# Fitting an antibody to a STAS domain

A glutamate on a loop marks this site on a STAS domain-containing protein from Candidatus Marinimicrobia. In the starting model, both chains of an antibody Fv converged on it. The heavy chain also lay against strands and a helix bearing hydrophobic side chains, while the light chain met a helical face of arginine and leucine.

Target sequence: MDFFSRFYGDTLIFKPKNVLLDDLGTLRFKRELMMALGKGEIKTIIINLSTVKMQDSTGLGALLFARRYTLGKEGECVLVFPPPKVMNQLKQSKLTGSFRIIDKDEEYQALKKELEESLNIPEPLEEEEELEELEEEEDNGQGKLIYNGITEPAVPNDDDFTFEE

Starting antibody: VH: DVQLQESGPGLVKPSQSLSLTCTVTGYSITSASTFNWIRQFPGNKLEWMGYISSLGFTSYNPSLKSRISITRDTSKNQFFLQLNSVTTEDTATYYCAIADGHDHYWGQGTLVTVSA VL: DIVLTQSPTIMSVSPGEKVTLTCSASSSSILSFMYWYQQKPGSSPKVWIYSASNLASGVPARFSGSGSGTSYSLTISSMEAEDAASYFCLQVSLNLRTFGGGTKLELK

The two are predicted to dock like this:
């Protein structure tokens, strides 16, 4: 599974697993995110970027897609653990101020705990947390690309997601 | 039905702090939205002061950033405004508001007068 | 800093006349949305138009909104007495919100 989604009411935690955000990866990111957004009434998106790879600014289109979606809902778009290359692309494009950024694990864990408590959602089973952490560690960014049954998606035309650049 | 009620002192002396409470019913402040303070001056000009998000992130109007604090108590379903070092120019009607997508809910507003 | 300029500050209009209110933003981006608010005396503001051109629930069809980038307008095809109010534009830009100075629309 190349994308992990976890729902906390109207907040989505979305984690691409070892995805390179080139042209194809960006299209897959958008498609997978749209599928996840369609499963609920989501207004806020938290994106865990810890295992994402980015070689140029192409992948910023994926992040901007998510940010514009949440802006239209008056929600937040939070980037968690952006790697240095992602962070450099954001800085070069003057987009660091466009997102909330969490780069400390204690802040991220506190955020998740607050979501669970405010919605009376039980803490994840230790087994589930261990599996998430294990999957993150097993792929240590050695450049493996995962294209799980990728077909060219039909990207919906939505005026709220139209870019005027 | 979503209702917002501002409460706090209507008169504040210069150099003191203005503190207001927004009590929300019919809507959870942990729902993904922004929870805003807006003020309206005599003469009807509106100024957005800042928000706190459902995740606890804040954003403030740069003109107020050194003096403003917005906090919340999710257990009471309330959010708060503190504006420090007030002057007579801070006399205004203060509103709390929820922005839930394009659905915006406003309180009735409370007049705060800053006078010696 | 974003500045929204609304013109005119006050407008008096006869019943049945077409009304056009303008709002100019000092800057804009793909990460911004424009709103129009209506406010009547003694009441809090209400969303009237969202995302530049969409009417809020309950807004009469004689209202329309248009614009993109830095230039926006609110139009009333035929002025009615109940339309007399103050109208504010609002830009929602990333984590910031900016109101225009408002236009007071009066019935002549």
């Amino acid at each position: 599974m190349d994308f992990f989604s976890r729902f906390y009411g109207d907040t989505l935690i979305f984690k691409p697993k070892n995805v390179l955000l080139d042209d194809l990866g960006t299209l897959r990111f958008k498609r997978e995110l749209m599928m996840a957004l369609g499963k609920g009434e989501i207004k806020t998106i938290i994106i865990n970027l810890s295992t994402v790879k980015m070689q140029d600014s192409t992948g910023l289109g994926a992040l901007l897609f998510a940010r514009r979606y949440t802006l239209g809902k008056e929600g937040e778009c939070v980037l968690v653990f952006p790697p240095p290359k992602v962070m450099n692309q954001l800085k070069q494009s003057k987009l660091t101020g466009s997102f909330r950024i969490i780069d400390k694990d204690e802040e991220y864990q506190a955020l998740k705990k607050e979501l669970e408590e405010s919605l009376n959602i039980p803490e994840p089973l230790e087994e589930e947390e261990e599996l998430e952490e294990l999957e993150e560690e097993e792929d240590n960014g050695q450049g493996k690309l995962i294209y799980n049954g990728i077909t060219e998606p039909a990207v919906p035309n939505d005026d709220d997601f139209t870019f005027e650049e | 039905d979503v209702q917002l009620q501002e409460s706090g002192p209507g008169l504040v002396k210069p150099s003191q702090s203005l503190s207001l409470t927004c009590t929300v019913t019919g809507y959870s402040i942990t729902s993904a939205s922004t929870f805003n303070w807006i003020r309206q001056f005599p003469g009807n000009k509106l100024e957005w002061m800042g928000y706190i998000s459902s995740l606890g992130f804040t954003s403030y109007n740069p003109s107020l950033k050194s003096r403003i604090s917005i906090t919340r108590d999710t257990s009471k379903n309330q959010f708060f405004l503190q504006l420090n070092s007030v002057t007579t120019e801070d006399t205004a009607t203060y509103y709390c508001a929820i922005a839930d997508g394009h659905d915006h809910y406003w309180g009735q507003g409370t007049l705060v007068t800053v006078s010696a | 800093d974003i500045v929204l300029t609304q013109s005119p500050t006050i407008m008096s209009v006869s019943p049945g006349e077409k009304v056009t209110l303008t709002c100019s933003a000092s800057s804009s981006s793909i990460l911004s949305f424009m709103y129009w608010y209506q406010q009547k005396p003694g009441s809090s503001p209400k969303v009237w138009i969202y995302s530049a051109s969409n009417l809020a629930s309950g807004v009469p069809a004689r209202f329309s909104g248009s614009g993109s980038g830095t230039s926006y307008s609110l139009t009333i095809s035929s002025m009615e007495a109940e339309d007399a109010a103050s109208y504010f534009c609002l830009q929602v830009s990333l984590n910031l919100r900016t109101f225009g100075g408002g236009t007071k629309l009066e019935l002549k």

All structures and outcomes here were predicted, not measured, and real binding may differ. Antibody residues carry H: for the heavy chain or L: for the light chain, and unprefixed residues belong to the target. Numbering runs sequentially along each chain and follows no antibody scheme.

## 1. H:S33N

H:Ser33, in CDR-H1, only brushed Lys43 and Glu74. With asparagine there, the variant came out far behind the starting design in the prediction. No reliable binding arrangement emerged, so the cause is uncertain, though the position may have little spare room.

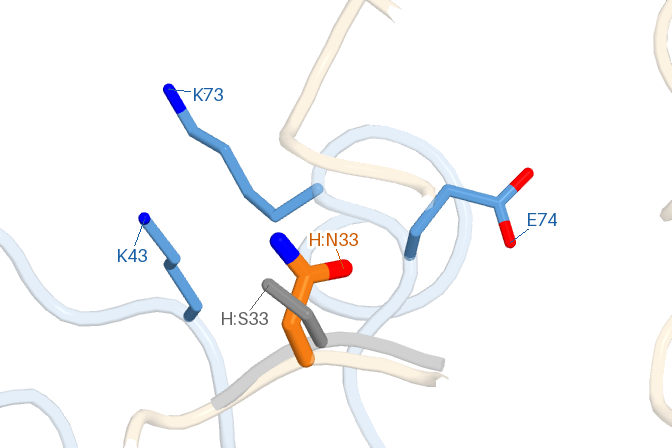
H:S33N beside Lys43, Lys73 and Glu74, with the old side chain gray, the new one orange and target residues blue. These views use one predicted model apiece and draw its polar contacts as dashes; a bond that most other predictions lack is treated as absent in the text.

## 2. H:S33N/L:I30P/L:L94G

The same asparagine was joined by changes in CDR-L1 and CDR-L3. The backbone of L:Ile30 had hydrogen-bonded to Arg68, and that of L:Leu94 to Arg67, with the leucine resting against Ser98. Computed binding fell sharply. The model could not place the antibody confidently, and H:S33N alone had done as much, leaving the other changes hard to judge.

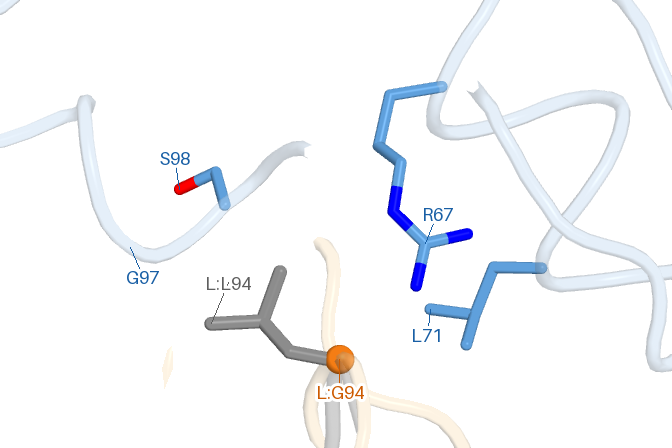
L:L94G with Arg67, Leu71, Gly97 and Ser98.

## 3. H:T34R

Arginine replaced H:Thr34, a CDR-H1 residue hydrogen-bonded to Glu74. The calculation strongly disfavored this variant and gave no dependable complex. Although arginine complements glutamate in charge, it may have been too long for a spot where threonine already reached.

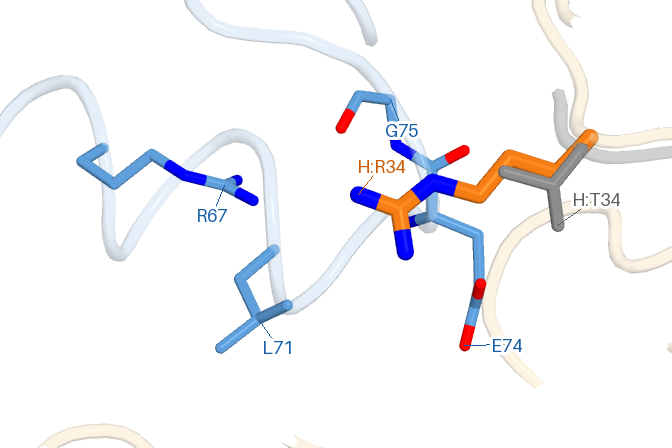
H:T34R with Arg67, Leu71, Glu74 and Gly75.

## 4. L:F33V

In CDR-L1, L:Phe33 lay against Arg68, Leu71 and Gly72. Shrinking it to valine made the modelled interaction much weaker and its geometry uncertain. In this setting, the broad ring probably helped seat the light chain on the helix.

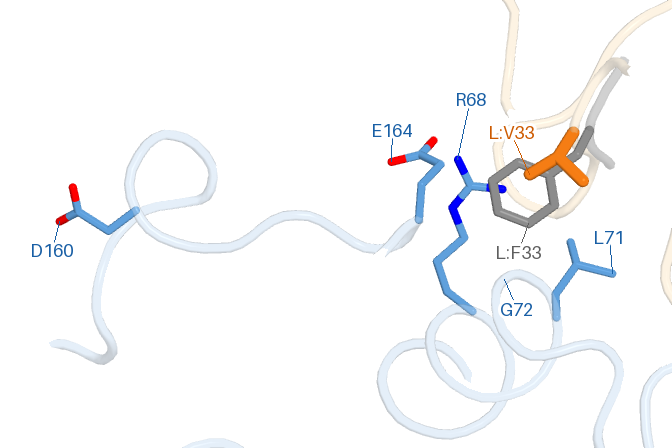
L:F33V with Arg68, Leu71 and Gly72.

## 5. L:V92K

L:Val92 of CDR-L3, in contact with Leu71, became lysine. This was predicted to destabilize the complex greatly. The resulting contacts could not be trusted, but putting a long, charged side chain against a leucine was a plausible cost.

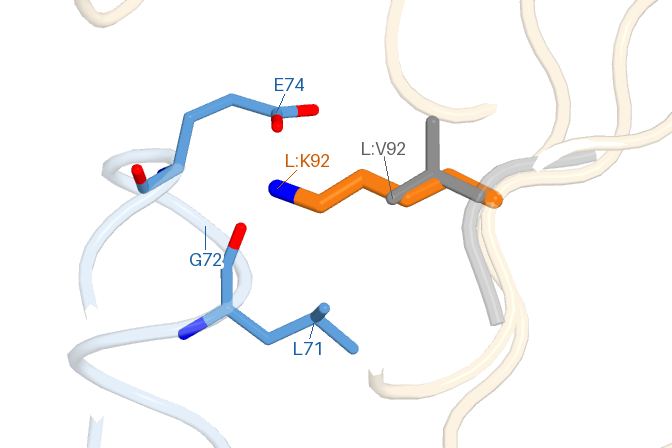
L:V92K near Leu71, Gly72 and Glu74.

## 6. L:I30P

Proline was next tried alone in place of L:Ile30, whose backbone bonded to Arg68. Computed binding went up, and this variant replaced the starting design as the current lead. The Arg68 bond survived, and L:Asn95 gained a hydrogen bond to the backbone of Gly97. Proline restricts backbone rotation, so it may have held CDR-L1 in a suitable shape.

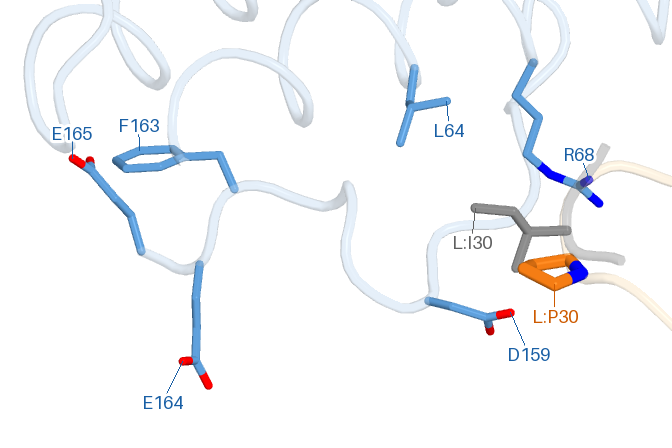
L:I30P with Leu64, Arg68 and residues of the target's C-terminal tail.

## 7. H:T58L/L:F33V/L:L94G

H:Thr58, in CDR-H2, bonded to Arg100 through its backbone. It was changed together with L:Phe33, on the helix around Leu71, and L:Leu94, beside Arg67 and Ser98. The prediction put the combination far behind the current lead.

Backbone bonds to Arg100 and Arg67 persisted, but the valine reached only Leu71 and the glycine gave up Ser98. Although L:Leu31 gained contact with Leu64 and Arg67, hydrogen bonds from H:Thr34 to Glu74 and H:Ser53 to Glu76 disappeared. Thinner packing and lost polar contacts may both have contributed.

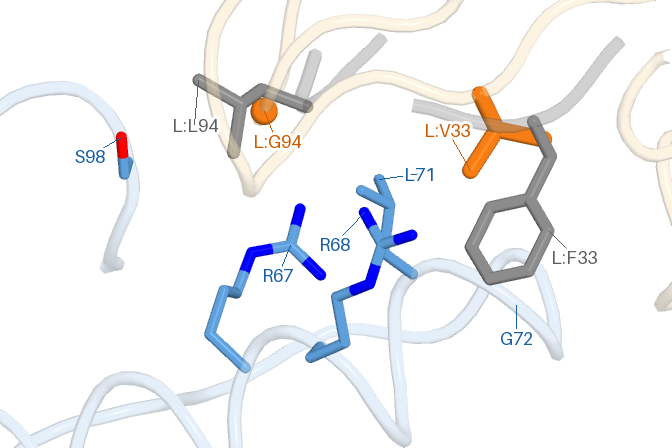
L:F33V/L:L94G with Arg67, Arg68, Leu71, Gly72 and Ser98.

## 8. H:A32W/H:S33Y/L:S32Q

H:Ala32 sat against Asp10 and Lys43, with a backbone bond to Asp10. H:Ser33 grazed Glu74, as L:Ser32 did Arg68 and Leu71. Enlarging all three was heavily disfavored by the calculation, which found no convincing fit. Adjacent aromatic rings may have crowded CDR-H1, though no change was isolated.

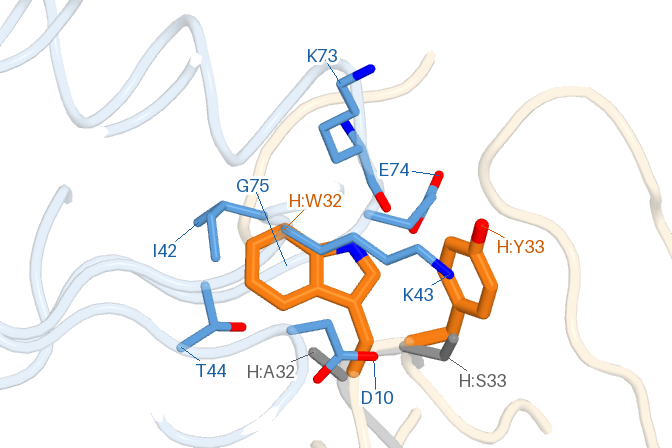
H:A32W/H:S33Y with Asp10, Lys43, Thr44 and Glu74.

## 9. L:F33V

Valine was tried as the sole change to the proline-bearing lead, where L:Phe33 still covered Arg68, Leu71 and Gly72. Computed binding dropped steeply, and the antibody's placement was unresolved. The proline apparently could not make up for the missing ring.

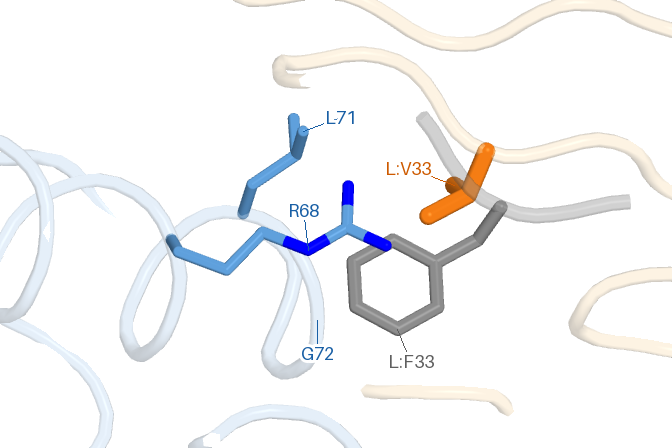
L:F33V beside Arg68, Leu71 and Gly72.

## 10. H:T34N/H:S54K/L:F33V

Here the same ring was replaced along with H:Thr34, which hydrogen-bonded to Glu74, and H:Ser54, a CDR-H2 residue with no consistent target partner. The modelled interaction got stronger, and all three changes were carried forward.

The antibody shifted on the target. H:Lys54 formed a salt bridge with Asp10, H:Asn34 bonded to the backbone and side chain of Glu74, and L:Val33 touched Leu71. H:Ser33 settled against Glu74, while new hydrogen bonds linked H:His104 to Glu74 and H:Ser59 to Arg100. H:Ala32 let go of Asp10 and Lys43.

The heavy-chain changes probably supported an arrangement that depended less on the phenylalanine. Neither was tested alone, so their shares are unknown.

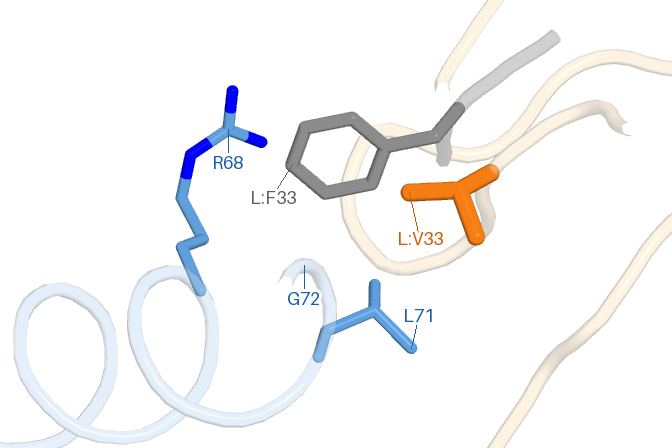
L:F33V shown with Arg68, Leu71 and Gly72.

## 11. L:N95Q

L:Asn95, hydrogen-bonded from CDR-L3 to the backbone of Gly97, was lengthened to glutamine. The variant came out ahead in the prediction and became the current lead. Glutamine made the same bond, so the contacts do not explain the gain, though its extra methylene may have eased the geometry.

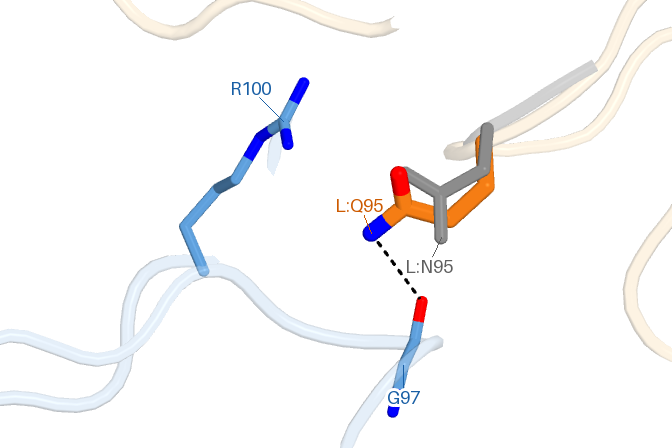
L:N95Q with Gly97 and Arg100.

## 12. H:F57I

Isoleucine replaced H:Phe57, whose ring extended from CDR-H2 across Val78, Arg100 and Ile102. The change was predicted to destabilize the complex severely, and no credible structure resulted. Hydrophobicity alone seems insufficient here, perhaps because a branched side chain cannot cover the strands as a flat ring does.

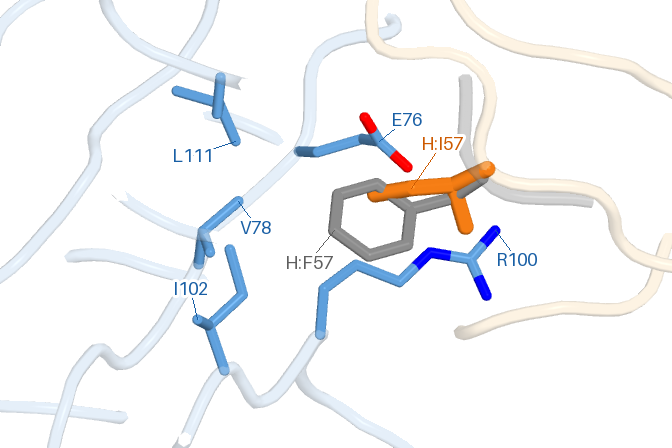
H:F57I with Glu76, Val78, Arg100, Ile102 and Leu111.

## 13. H:S33E/H:A99L/L:V92L

H:Ser33 and the CDR-H3 residue H:Ala99 both rested on Glu74, while L:Val92 lightly touched Leu71 and Glu74. With all three enlarged, the modelled interaction became far weaker and had no well-defined arrangement. Crowding around Glu74 and repulsion from the added glutamate are both plausible, but could not be separated.

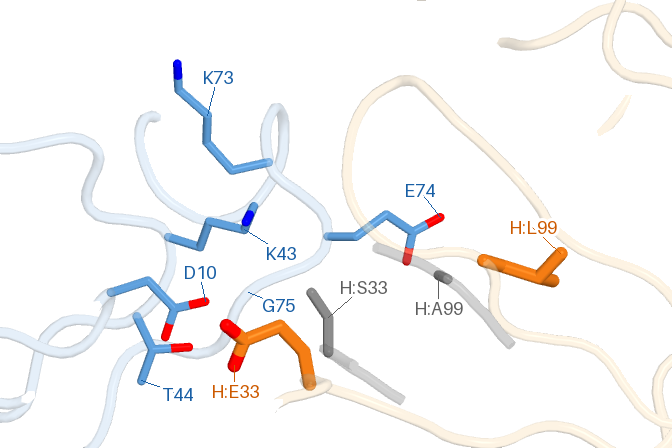
H:S33E/H:A99L with Asp10, Lys43, Lys73 and Glu74.

## 14. L:L31F

L:Leu31, a CDR-L1 residue leaning on Leu64, became phenylalanine. Computed binding went down by a wide margin. The ring kept Leu64 and added Arg68, and H:Leu55 gained Thr44, while L:Leu94 lost Arg100. These contacts do not readily explain so large a drop, although the ring may have disturbed the seating of CDR-L3.

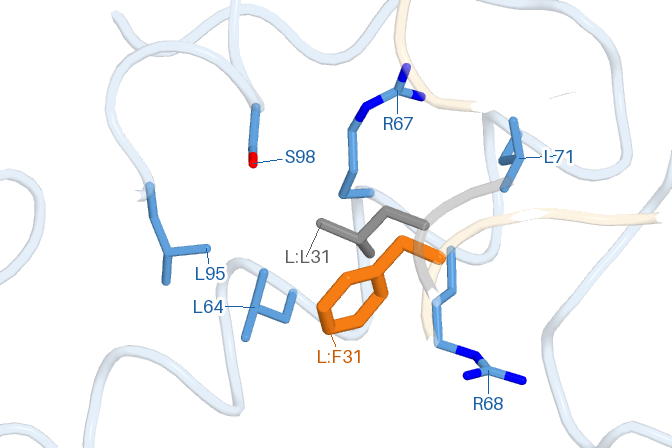
L:L31F with Leu64, Arg67, Arg68 and Leu71.

## 15. L:P30I/L:L94G/L:Q95N

L:Pro30, bonded to Arg68, and L:Gln95, bonded to Gly97, reverted to their starting residues. Glycine also replaced L:Leu94, by now nestled among Arg67, Ser98, Phe99 and Arg100. This variant was strongly disfavored by the calculation.

The antibody shifted, leaving the glycine only skimming Arg67 and Leu71. L:Ile30 touched Arg68 without the hydrogen bond, while L:Asn95 bonded to Arg67 and Gly97. Despite some new light-chain packing, H:Ser59 lost Arg100 and H:Ala99 lost Glu74. Removing the leucine probably hurt, but two favored changes were undone at the same time.

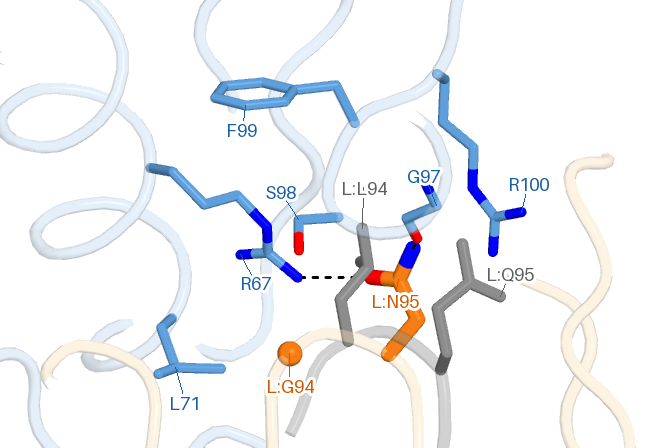
L:L94G/L:Q95N with Arg67, Leu71 and Gly97 through Arg100.

## The resulting design and the target's preferences

The best design was variant 11, carrying H:T34N/H:S54K/L:I30P/L:F33V/L:N95Q. It came out far ahead of the start in the prediction, with a confidently modelled interface.

Final antibody: VH: DVQLQESGPGLVKPSQSLSLTCTVTGYSITSASNFNWIRQFPGNKLEWMGYISKLGFTSYNPSLKSRISITRDTSKNQFFLQLNSVTTEDTATYYCAIADGHDHYWGQGTLVTVSA VL: DIVLTQSPTIMSVSPGEKVTLTCSASSSSPLSVMYWYQQKPGSSPKVWIYSASNLASGVPARFSGSGSGTSYSLTISSMEAEDAASYFCLQVSLQLRTFGGGTKLELK

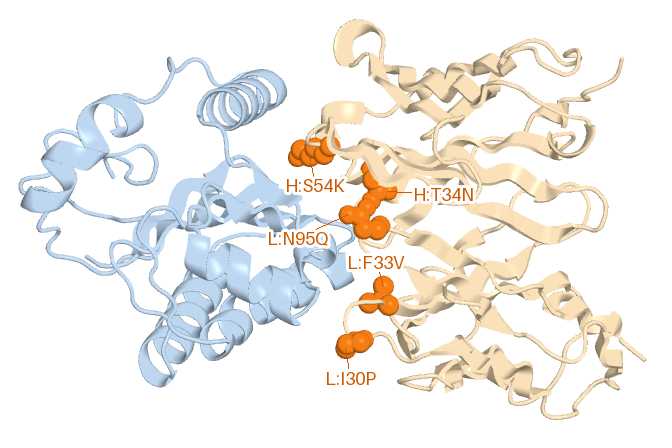
The whole final complex, with the target pale blue, the antibody pale orange and side chains that differ from the start as orange spheres.

The predictions favor a close polar fit around Glu74, supplied by hydrogen bonds from H:Asn34, H:His104 and L:Tyr35 and a salt bridge from L:Arg97. The neighboring H:Ser33 and H:Ala99 appear best kept small. Elsewhere, the favored design paired opposite charges: H:Lys54 with Asp10, H:Asp100 with Lys43, and framework residue H:Arg72 with Glu114.

Over the strands, the model prefers the aromatic H:Phe57, flanked by H:Leu55 against Leu111 and Leu115 and by CDR-H2 hydrogen bonds to Glu76 and Arg100. On the light chain, it favors the rigid L:Pro30, the longer amide of L:Gln95, and leucine packing from L:Leu31 and probably L:Leu94.

The calculations argue against bulky or newly charged residues around Glu74 and Leu71, and against a phenylalanine in place of L:Leu31. Trimming L:Phe33 to valine was favored only alongside H:T34N/H:S54K, so those changes are best kept together.